Fitting an antibody to the helices of ribosomal protein uL29

Arginine and lysine offer a binder positive tips on long, greasy stems. This mostly helical site mixes them with exposed hydrophobic side chains, so a binder has to accommodate charge and hydrocarbon side by side. The target is large ribosomal subunit protein uL29 from a Thermoproteota archaeon, and the binder is an antibody Fv. Every structure and verdict on binding here is computed, and none has been tested at the bench.

Target: MKVKELRKLSREERLKRLEELRLELIKYRGLFTAGKPPKNVKLLRNLRKEIARILTINREEELKNETKKK

Starting Fv: VH: EVQLVQSGAELKKPGESLKISCKASGYISTYDLVVWVRQMPGEGLEWMGSILLEKGVTRYSLSFEGRVTFSVDKSTTTAYLQWSSLKVSDSAIYYCARTDLDEYFFSPLDPWGQGTLVTVSS VL: DIVMTQSPSSLSASVGDRVTITCRASQSDGNLVNWYQQKPGKAPKVLIYAVSNLQSGIPSRFSGSGSGSHFTLTISSLQPEDFATYYCQEDSLSPTWTFGQGTKVEIK

Modelled complex:
Amino acid sequence: MKVKELRKLSREERLKRLEELRLELIKYRGLFTAGKPPKNVKLLRNLRKEIARILTINREEELKNETKKK
Amino acid sequence: EVQLVQSGAELKKPGESLKISCKASGYISTYDLVVWVRQMPGEGLEWMGSILLEKGVTRYSLSFEGRVTFSVDKSTTTAYLQWSSLKVSDSAIYYCARTDLDEYFFSPLDPWGQGTLVTVSS
Amino acid sequence: DIVMTQSPSSLSASVGDRVTITCRASQSDGNLVNWYQQKPGKAPKVLIYAVSNLQSGIPSRFSGSGSGSHFTLTISSLQPEDFATYYCQEDSLSPTWTFGQGTKVEIK
């Protein structure tokens, strides 16, 4: 999901999407702690990119709130 | 909060062995990695490899595989970087840094140890 | 192995200037990038993780952007404490931490 589409979501919807992506990543984390290479590199890249986009949008919202309180 | 404290500066001669330490304190999880980074005088940062603190699983960069050994003492949460035979070209500052393989698989290095200066001269 | 190439290798700037540093990956297969600041005699400090995520406690004048193989760190208004060397670092799918060669930001 691209940045433009993610910005249209509510924060709550982005957090639900973030949880879905986290659940997809669990098996890849197990492989790294066992010293094994990832099997589906393209899927892993796409999941990590979407997570990074969500976290960026959420952080932007936090910075706006911090500015308002000052 | 995790803190990393490294062993003190070393002055060695070519051919000698060396083992330097990186002690982690604070809460340590099963996903914590210690990453070793070399910085040669006046130069940038070079990734050497990593070790998982809990299980001792290692990964080496191609440049350092076979040249150094990583190990861990789980009981003291201490990671080690070891050379069997030092060269003058090993003279550098060696940092350890921590990351965890968190739920999103991002691995920024935070915190860093203070660095260990290793000087190898004949 | 991915090679990270920073530009410029050094720059001179005045307090208040907008500073832009770029980092280019040798492969464009969905890399994420972290950014670090290092002052002389000190360990590096993370500023930005996963391309554009500002680390907690880092001033909002620092920002990151980019995708594919091209990434940018921007300091919107340079402060006296920002004179340092900056590194990009690749956050790969296999846990590797390849760094760019660094960009030294000096006072003009």

Numbering runs sequentially along each chain. Binder residues carry VH or VL, and all others belong to the target. Each round is compared with the parent, the best design so far.

Round 1 combines VL N53L, P95L and T96N, and predicted affinity rises. VL Asn53 in CDR-L2 lies against Leu55 and hydrogen-bonds to Thr56; leucine gives up those bonds and packs against both residues. In CDR-L3, VL Leu95 keeps proline's contact with Phe32, while VL 96 makes no lasting contact either way. Better hydrophobic packing is plausible, but no single swap can take the credit. All three enter the parent.

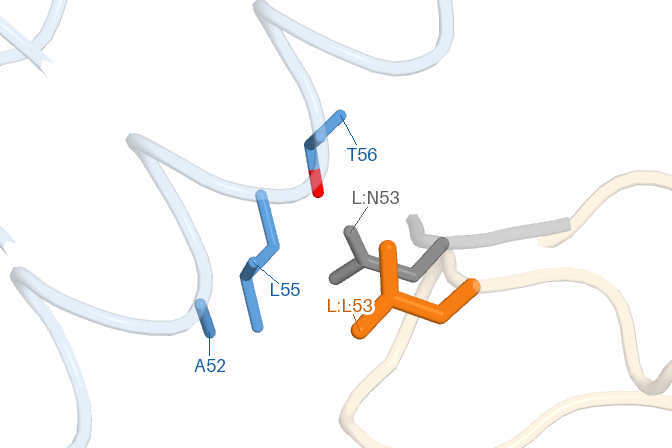
VL N53L beside Ala52, Leu55 and Thr56, with the old side chain gray, the new one orange and the target's residues blue. In every panel, a dashed line is a polar contact in that particular model; the text counts only contacts that most of the models share.

With VL L32R in round 2, predicted affinity falls sharply. VL Leu32 in CDR-L1 rests on Arg48, whereas the arginine variant yields no reliable bound structure. Repulsion from Arg48 and Lys49 is a reasonable guess, though there are no new contacts to inspect. Leucine stays.

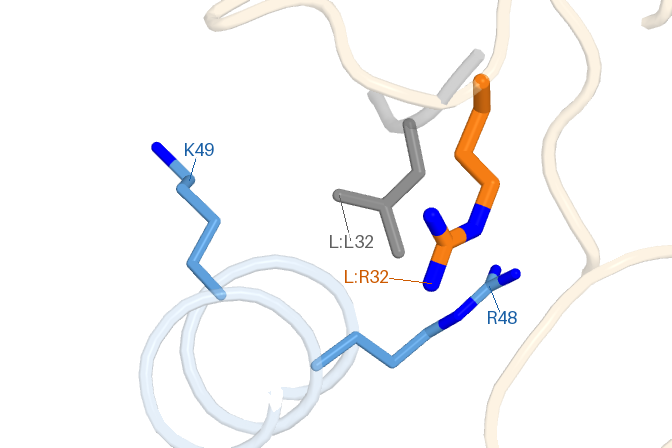
VL L32R with Arg48 and Lys49.

Round 3 tries VL L53F and brings a steep fall in predicted affinity. Leucine sits against Leu55 and Thr56, but with phenylalanine the complex cannot be modelled with confidence. A broad, rigid ring may fit poorly where a branched chain fits well. The parent stands.

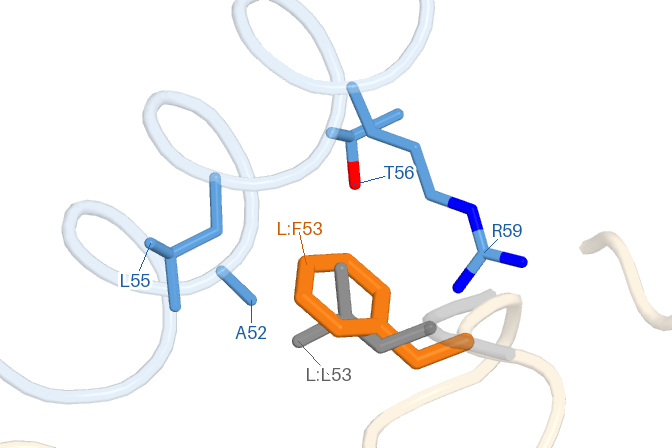
VL L53F with Ala52, Leu55, Thr56 and Arg59.

VL N31D, in round 4, raises predicted affinity. Asparagine at this CDR-L1 position only grazes Arg45. Aspartate packs against it and forms a salt bridge with Arg48, while VL Asp29 and the backbone of VL Gly30 gain bonds to Lys49. The swap adds negative charge with little change in shape, which probably suits this basic cluster. It joins the parent.

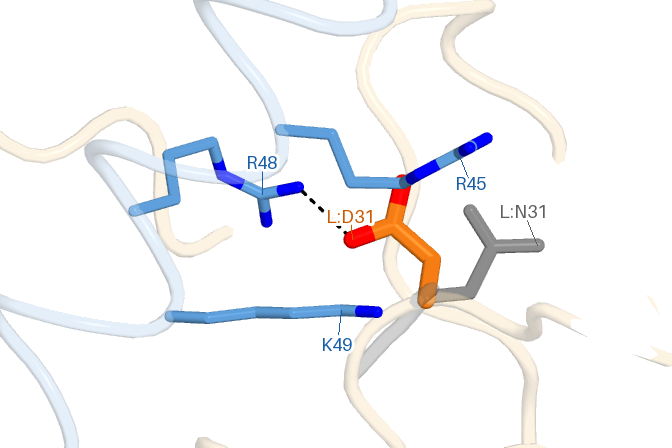
VL N31D with Arg45, Arg48 and Lys49.

Round 5 makes VH F106Y, and predicted affinity falls a long way. VH Phe106 in CDR-H3 covers Ile51, Ala52 and Leu55. Tyrosine hydrogen-bonds to the backbone of Arg48 and Ala52 but leaves Leu55, and VL Asp29 loses its salt bridge to Lys49. The new bonds apparently do not repay the cost of placing a hydroxyl in this nonpolar patch. Phenylalanine is kept.

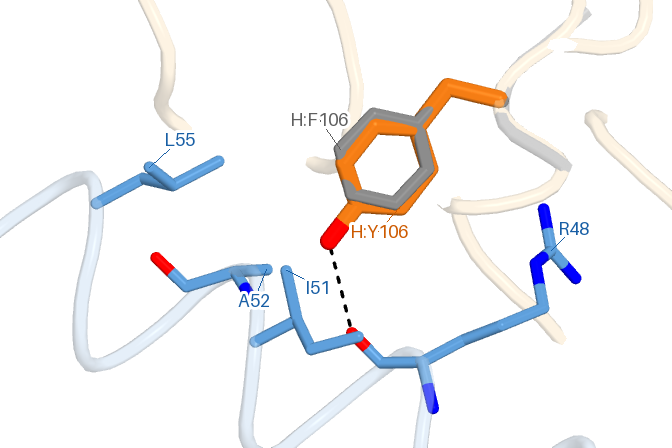
VH F106Y with Arg48, Ile51, Ala52 and Leu55.

Pairing VL L32D with VL S92Q in round 6 also gives a large fall in predicted affinity. VL Asp32 forms a salt bridge with Arg48 but drops leucine's contact with Lys49, and VL 92 remains marginal. The bridges from VL Asp31 to Arg48 and VL Asp29 to Lys49 disappear. Blame cannot be divided, but alongside round 2 this suggests that VL 32 is better off without either charge. Both swaps are discarded.

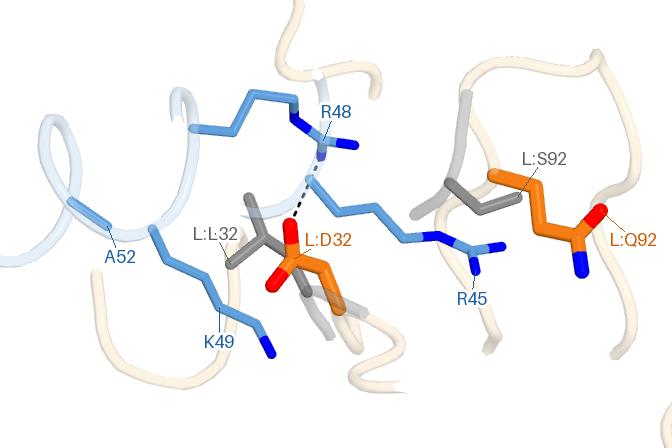
VL L32D and S92Q with Arg45, Arg48, Lys49 and Ala52.

VH Y31H, in round 7, leaves predicted affinity about level. Tyrosine in CDR-H1 lies across Arg29 and Thr33. Histidine stays on Arg29 and hydrogen-bonds to it but lets go of Thr33, and the backbone bond from VH Leu101 to Arg29 is lost. Gains and losses seem to cancel, and tyrosine remains.

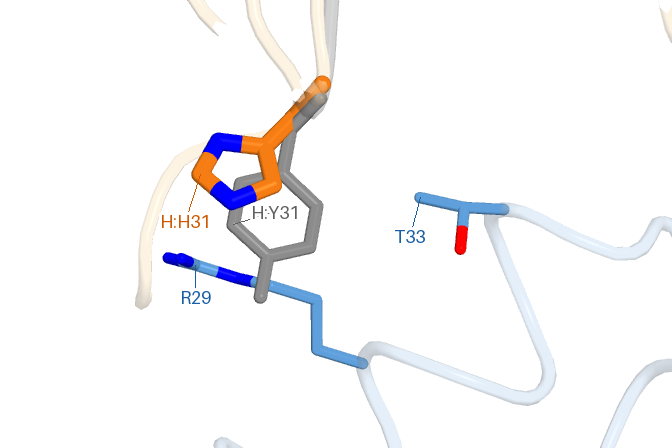
VH Y31H with Arg29 and Thr33.

Round 8 brings VH L101Y, D102E and Y104F, and predicted affinity falls. Within CDR-H3, VH Tyr101 still meets Phe32, while the backbone bond to Arg29 passes from VH 101 to VH Glu102. VH Phe104 keeps tyrosine's partners, Leu18, Arg22, Ile51 and Leu55. Such similar contacts leave the loss unexplained, and none of the swaps is kept.

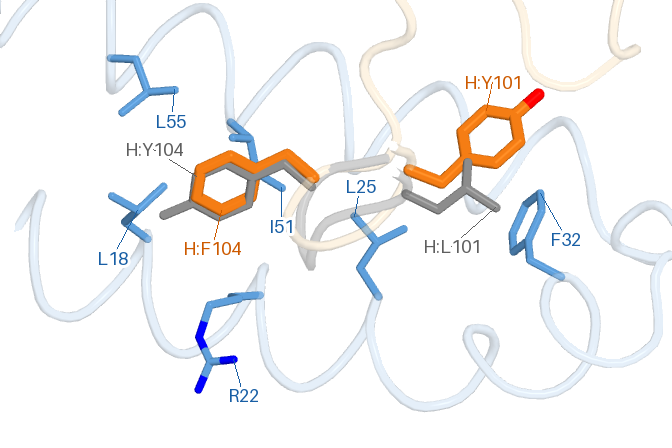
VH Y104F and L101Y with Leu18, Arg22, Leu25, Phe32, Ile51 and Leu55.

Predicted affinity falls heavily in round 9, which joins VL L53F to VL S92N. The ring reaches Leu55 but not Thr56, and VL Ser52 loses its hydrogen bond to Thr56. VL Asn92, like serine, only skims the target. Since L53F does badly alone, it is the likelier culprit. The parent is unchanged.

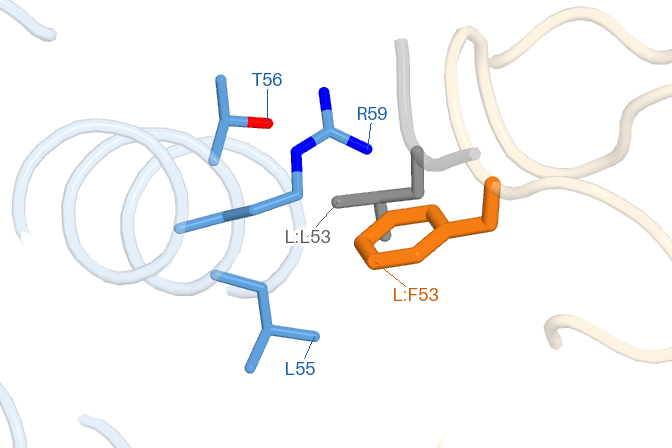
VL L53F with Leu55, Thr56 and Arg59.

In round 10, VH Y31D, E103P and S107I together lower predicted affinity. VH Asp31 trades tyrosine's packing on Arg29 and Thr33 for a salt bridge to Arg29. VH Pro103 still touches Arg22 but has no charge to offer it, and VH 107 stays off the target. Lost packing or a stiffened CDR-H3 could be responsible. The set is dropped.

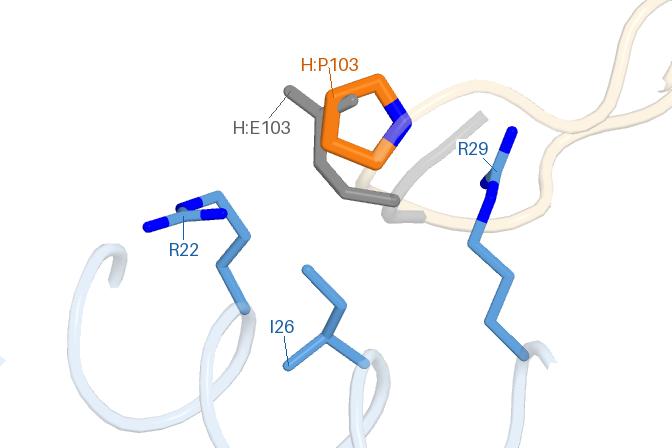
VH E103P with Arg22, Ile26 and Arg29.

Round 11 tests VL L53P, and predicted affinity falls. Proline keeps Leu55 but loses Thr56, while VH Tyr104 slips off Leu55 and VL Leu32 off Lys49. With phenylalanine also doing poorly, this position seems to need leucine's particular shape and reach, beyond mere hydrophobicity. Leucine stays.

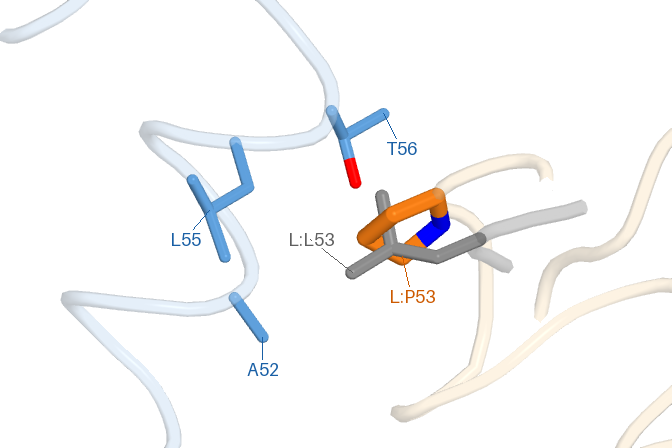
VL L53P with Ala52, Leu55 and Thr56.

Round 12 shortens side chains with VH E103D, VH F106V and VL L93V, and predicted affinity holds roughly steady. VH Asp103 and VH Val106 now only brush the target, and VL Val93 keeps Leu44 and Arg48 but loses Phe32. Meanwhile, VH Asp102 gains salt bridges to Arg22 and Arg29, which may offset the thinner packing. A ring at VH 106 is thus dispensable in this combination, but the parent is retained.

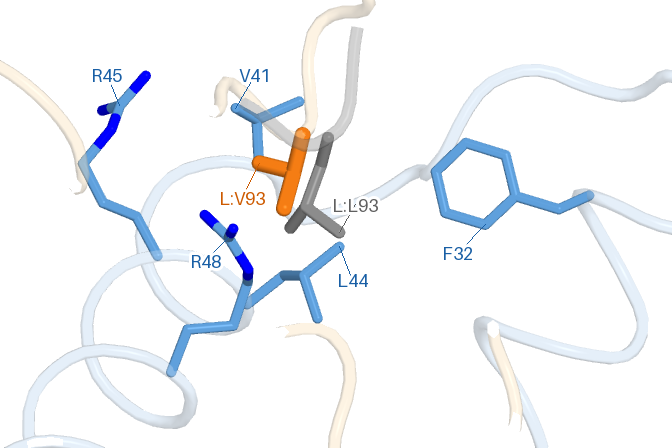
VL L93V with Phe32, Val41, Leu44, Arg45 and Arg48.

With VH Y31E in round 13, predicted affinity falls. Glutamate preserves contact with Arg29 and Thr33 and adds a salt bridge to Arg29, although VL Leu95 comes away from Phe32. The local contacts do not explain the fall. Across tyrosine, histidine and both acids, the pattern hints that a ring suits Arg29 better than a carboxylate here. Tyrosine is kept.

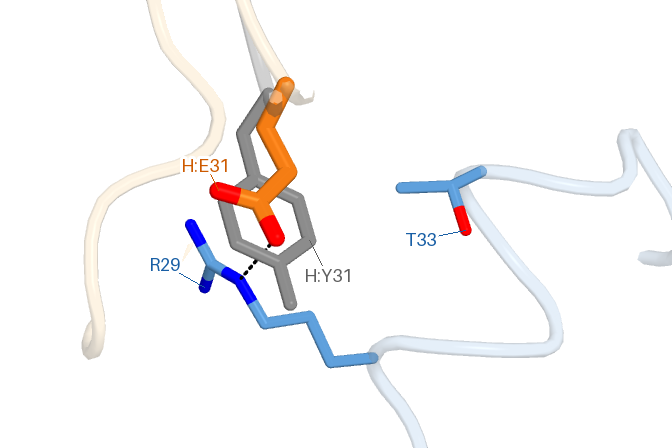
VH Y31E with Arg29 and Thr33.

Round 14 couples VH D100A with VL L93M, and predicted affinity rises. VL Met93 retains leucine's contacts with Phe32, Leu44 and Arg48 and extends to Arg45, while VH Phe106 regains Arg48. Flexible methionine may nestle better among the arginine stems. VH 100 has no persistent target contact, yet losing its charge could affect CDR-H3, so the credit cannot be assigned. Both swaps pass into the parent.

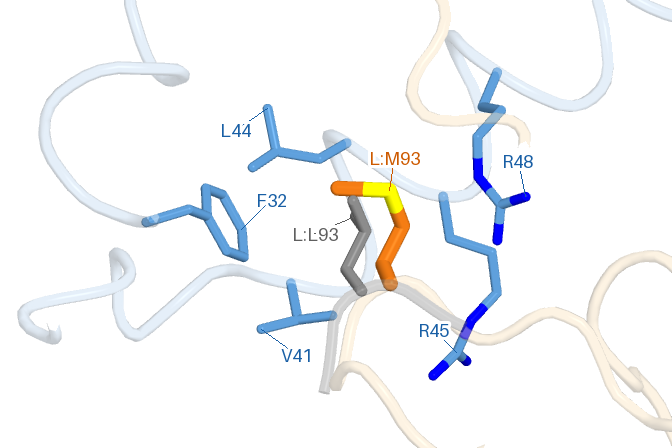
VL L93M with Phe32, Val41, Leu44, Arg45 and Arg48.

VH D102N and VL S52G, in round 15, leave predicted affinity essentially unchanged. VH 102 grazes Arg29 as either residue, and glycine removes the hydrogen bond from VL Ser52 to Thr56. That bond appears to matter little in this pairing. Neither swap is adopted.

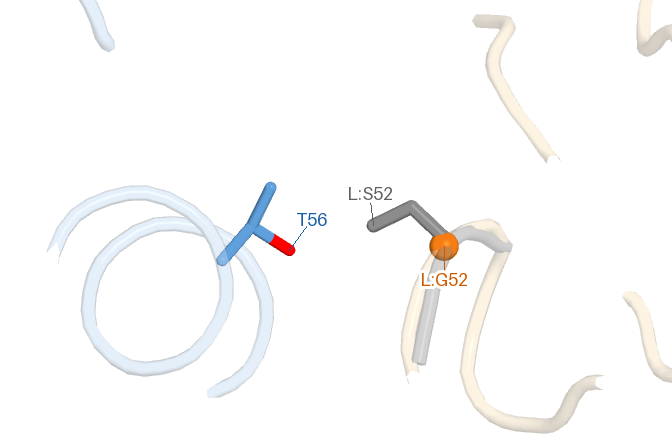
VL S52G with Thr56.

The best design is therefore that of round 14, carrying VH D100A and VL N31D, N53L, L93M, P95L and T96N. Its predicted affinity is far above the starting design's, though the modelled interface is only moderately confident.

Final Fv: VH: EVQLVQSGAELKKPGESLKISCKASGYISTYDLVVWVRQMPGEGLEWMGSILLEKGVTRYSLSFEGRVTFSVDKSTTTAYLQWSSLKVSDSAIYYCARTALDEYFFSPLDPWGQGTLVTVSS VL: DIVMTQSPSSLSASVGDRVTITCRASQSDGDLVNWYQQKPGKAPKVLIYAVSLLQSGIPSRFSGSGSGSHFTLTISSLQPEDFATYYCQEDSMSLNWTFGQGTKVEIK

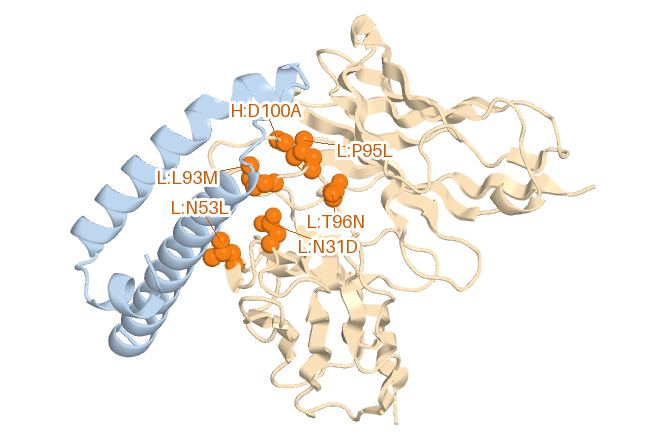
The whole final complex, with the target pale blue, the binder pale orange and side chains that differ from the start as orange spheres.

The predictions favor hydrophobic packing with precisely placed acids. VH Tyr104 and Phe106 cover the patch around Ile51 and Leu55, joined at Leu55 by VL Leu53. VH Leu101 and Phe105, with VL Met93 and Leu95, surround Phe32. Acids at VL 29, 31 and 91 meet the cluster of Arg45, Arg48 and Lys49, and VH Glu103 pairs with Arg22. Of these acids, VL Asp31 has the clearest support.

The predictions also favor leucine at VL 32 against the basic stems, and tyrosine or histidine at VH 31 against Arg29. They weigh against charge at VL 32, acids at VH 31, phenylalanine or proline at VL 53, and tyrosine at VH 106. On this surface, a new salt bridge or hydrogen bond is expected to help only when it spares the contacts around it.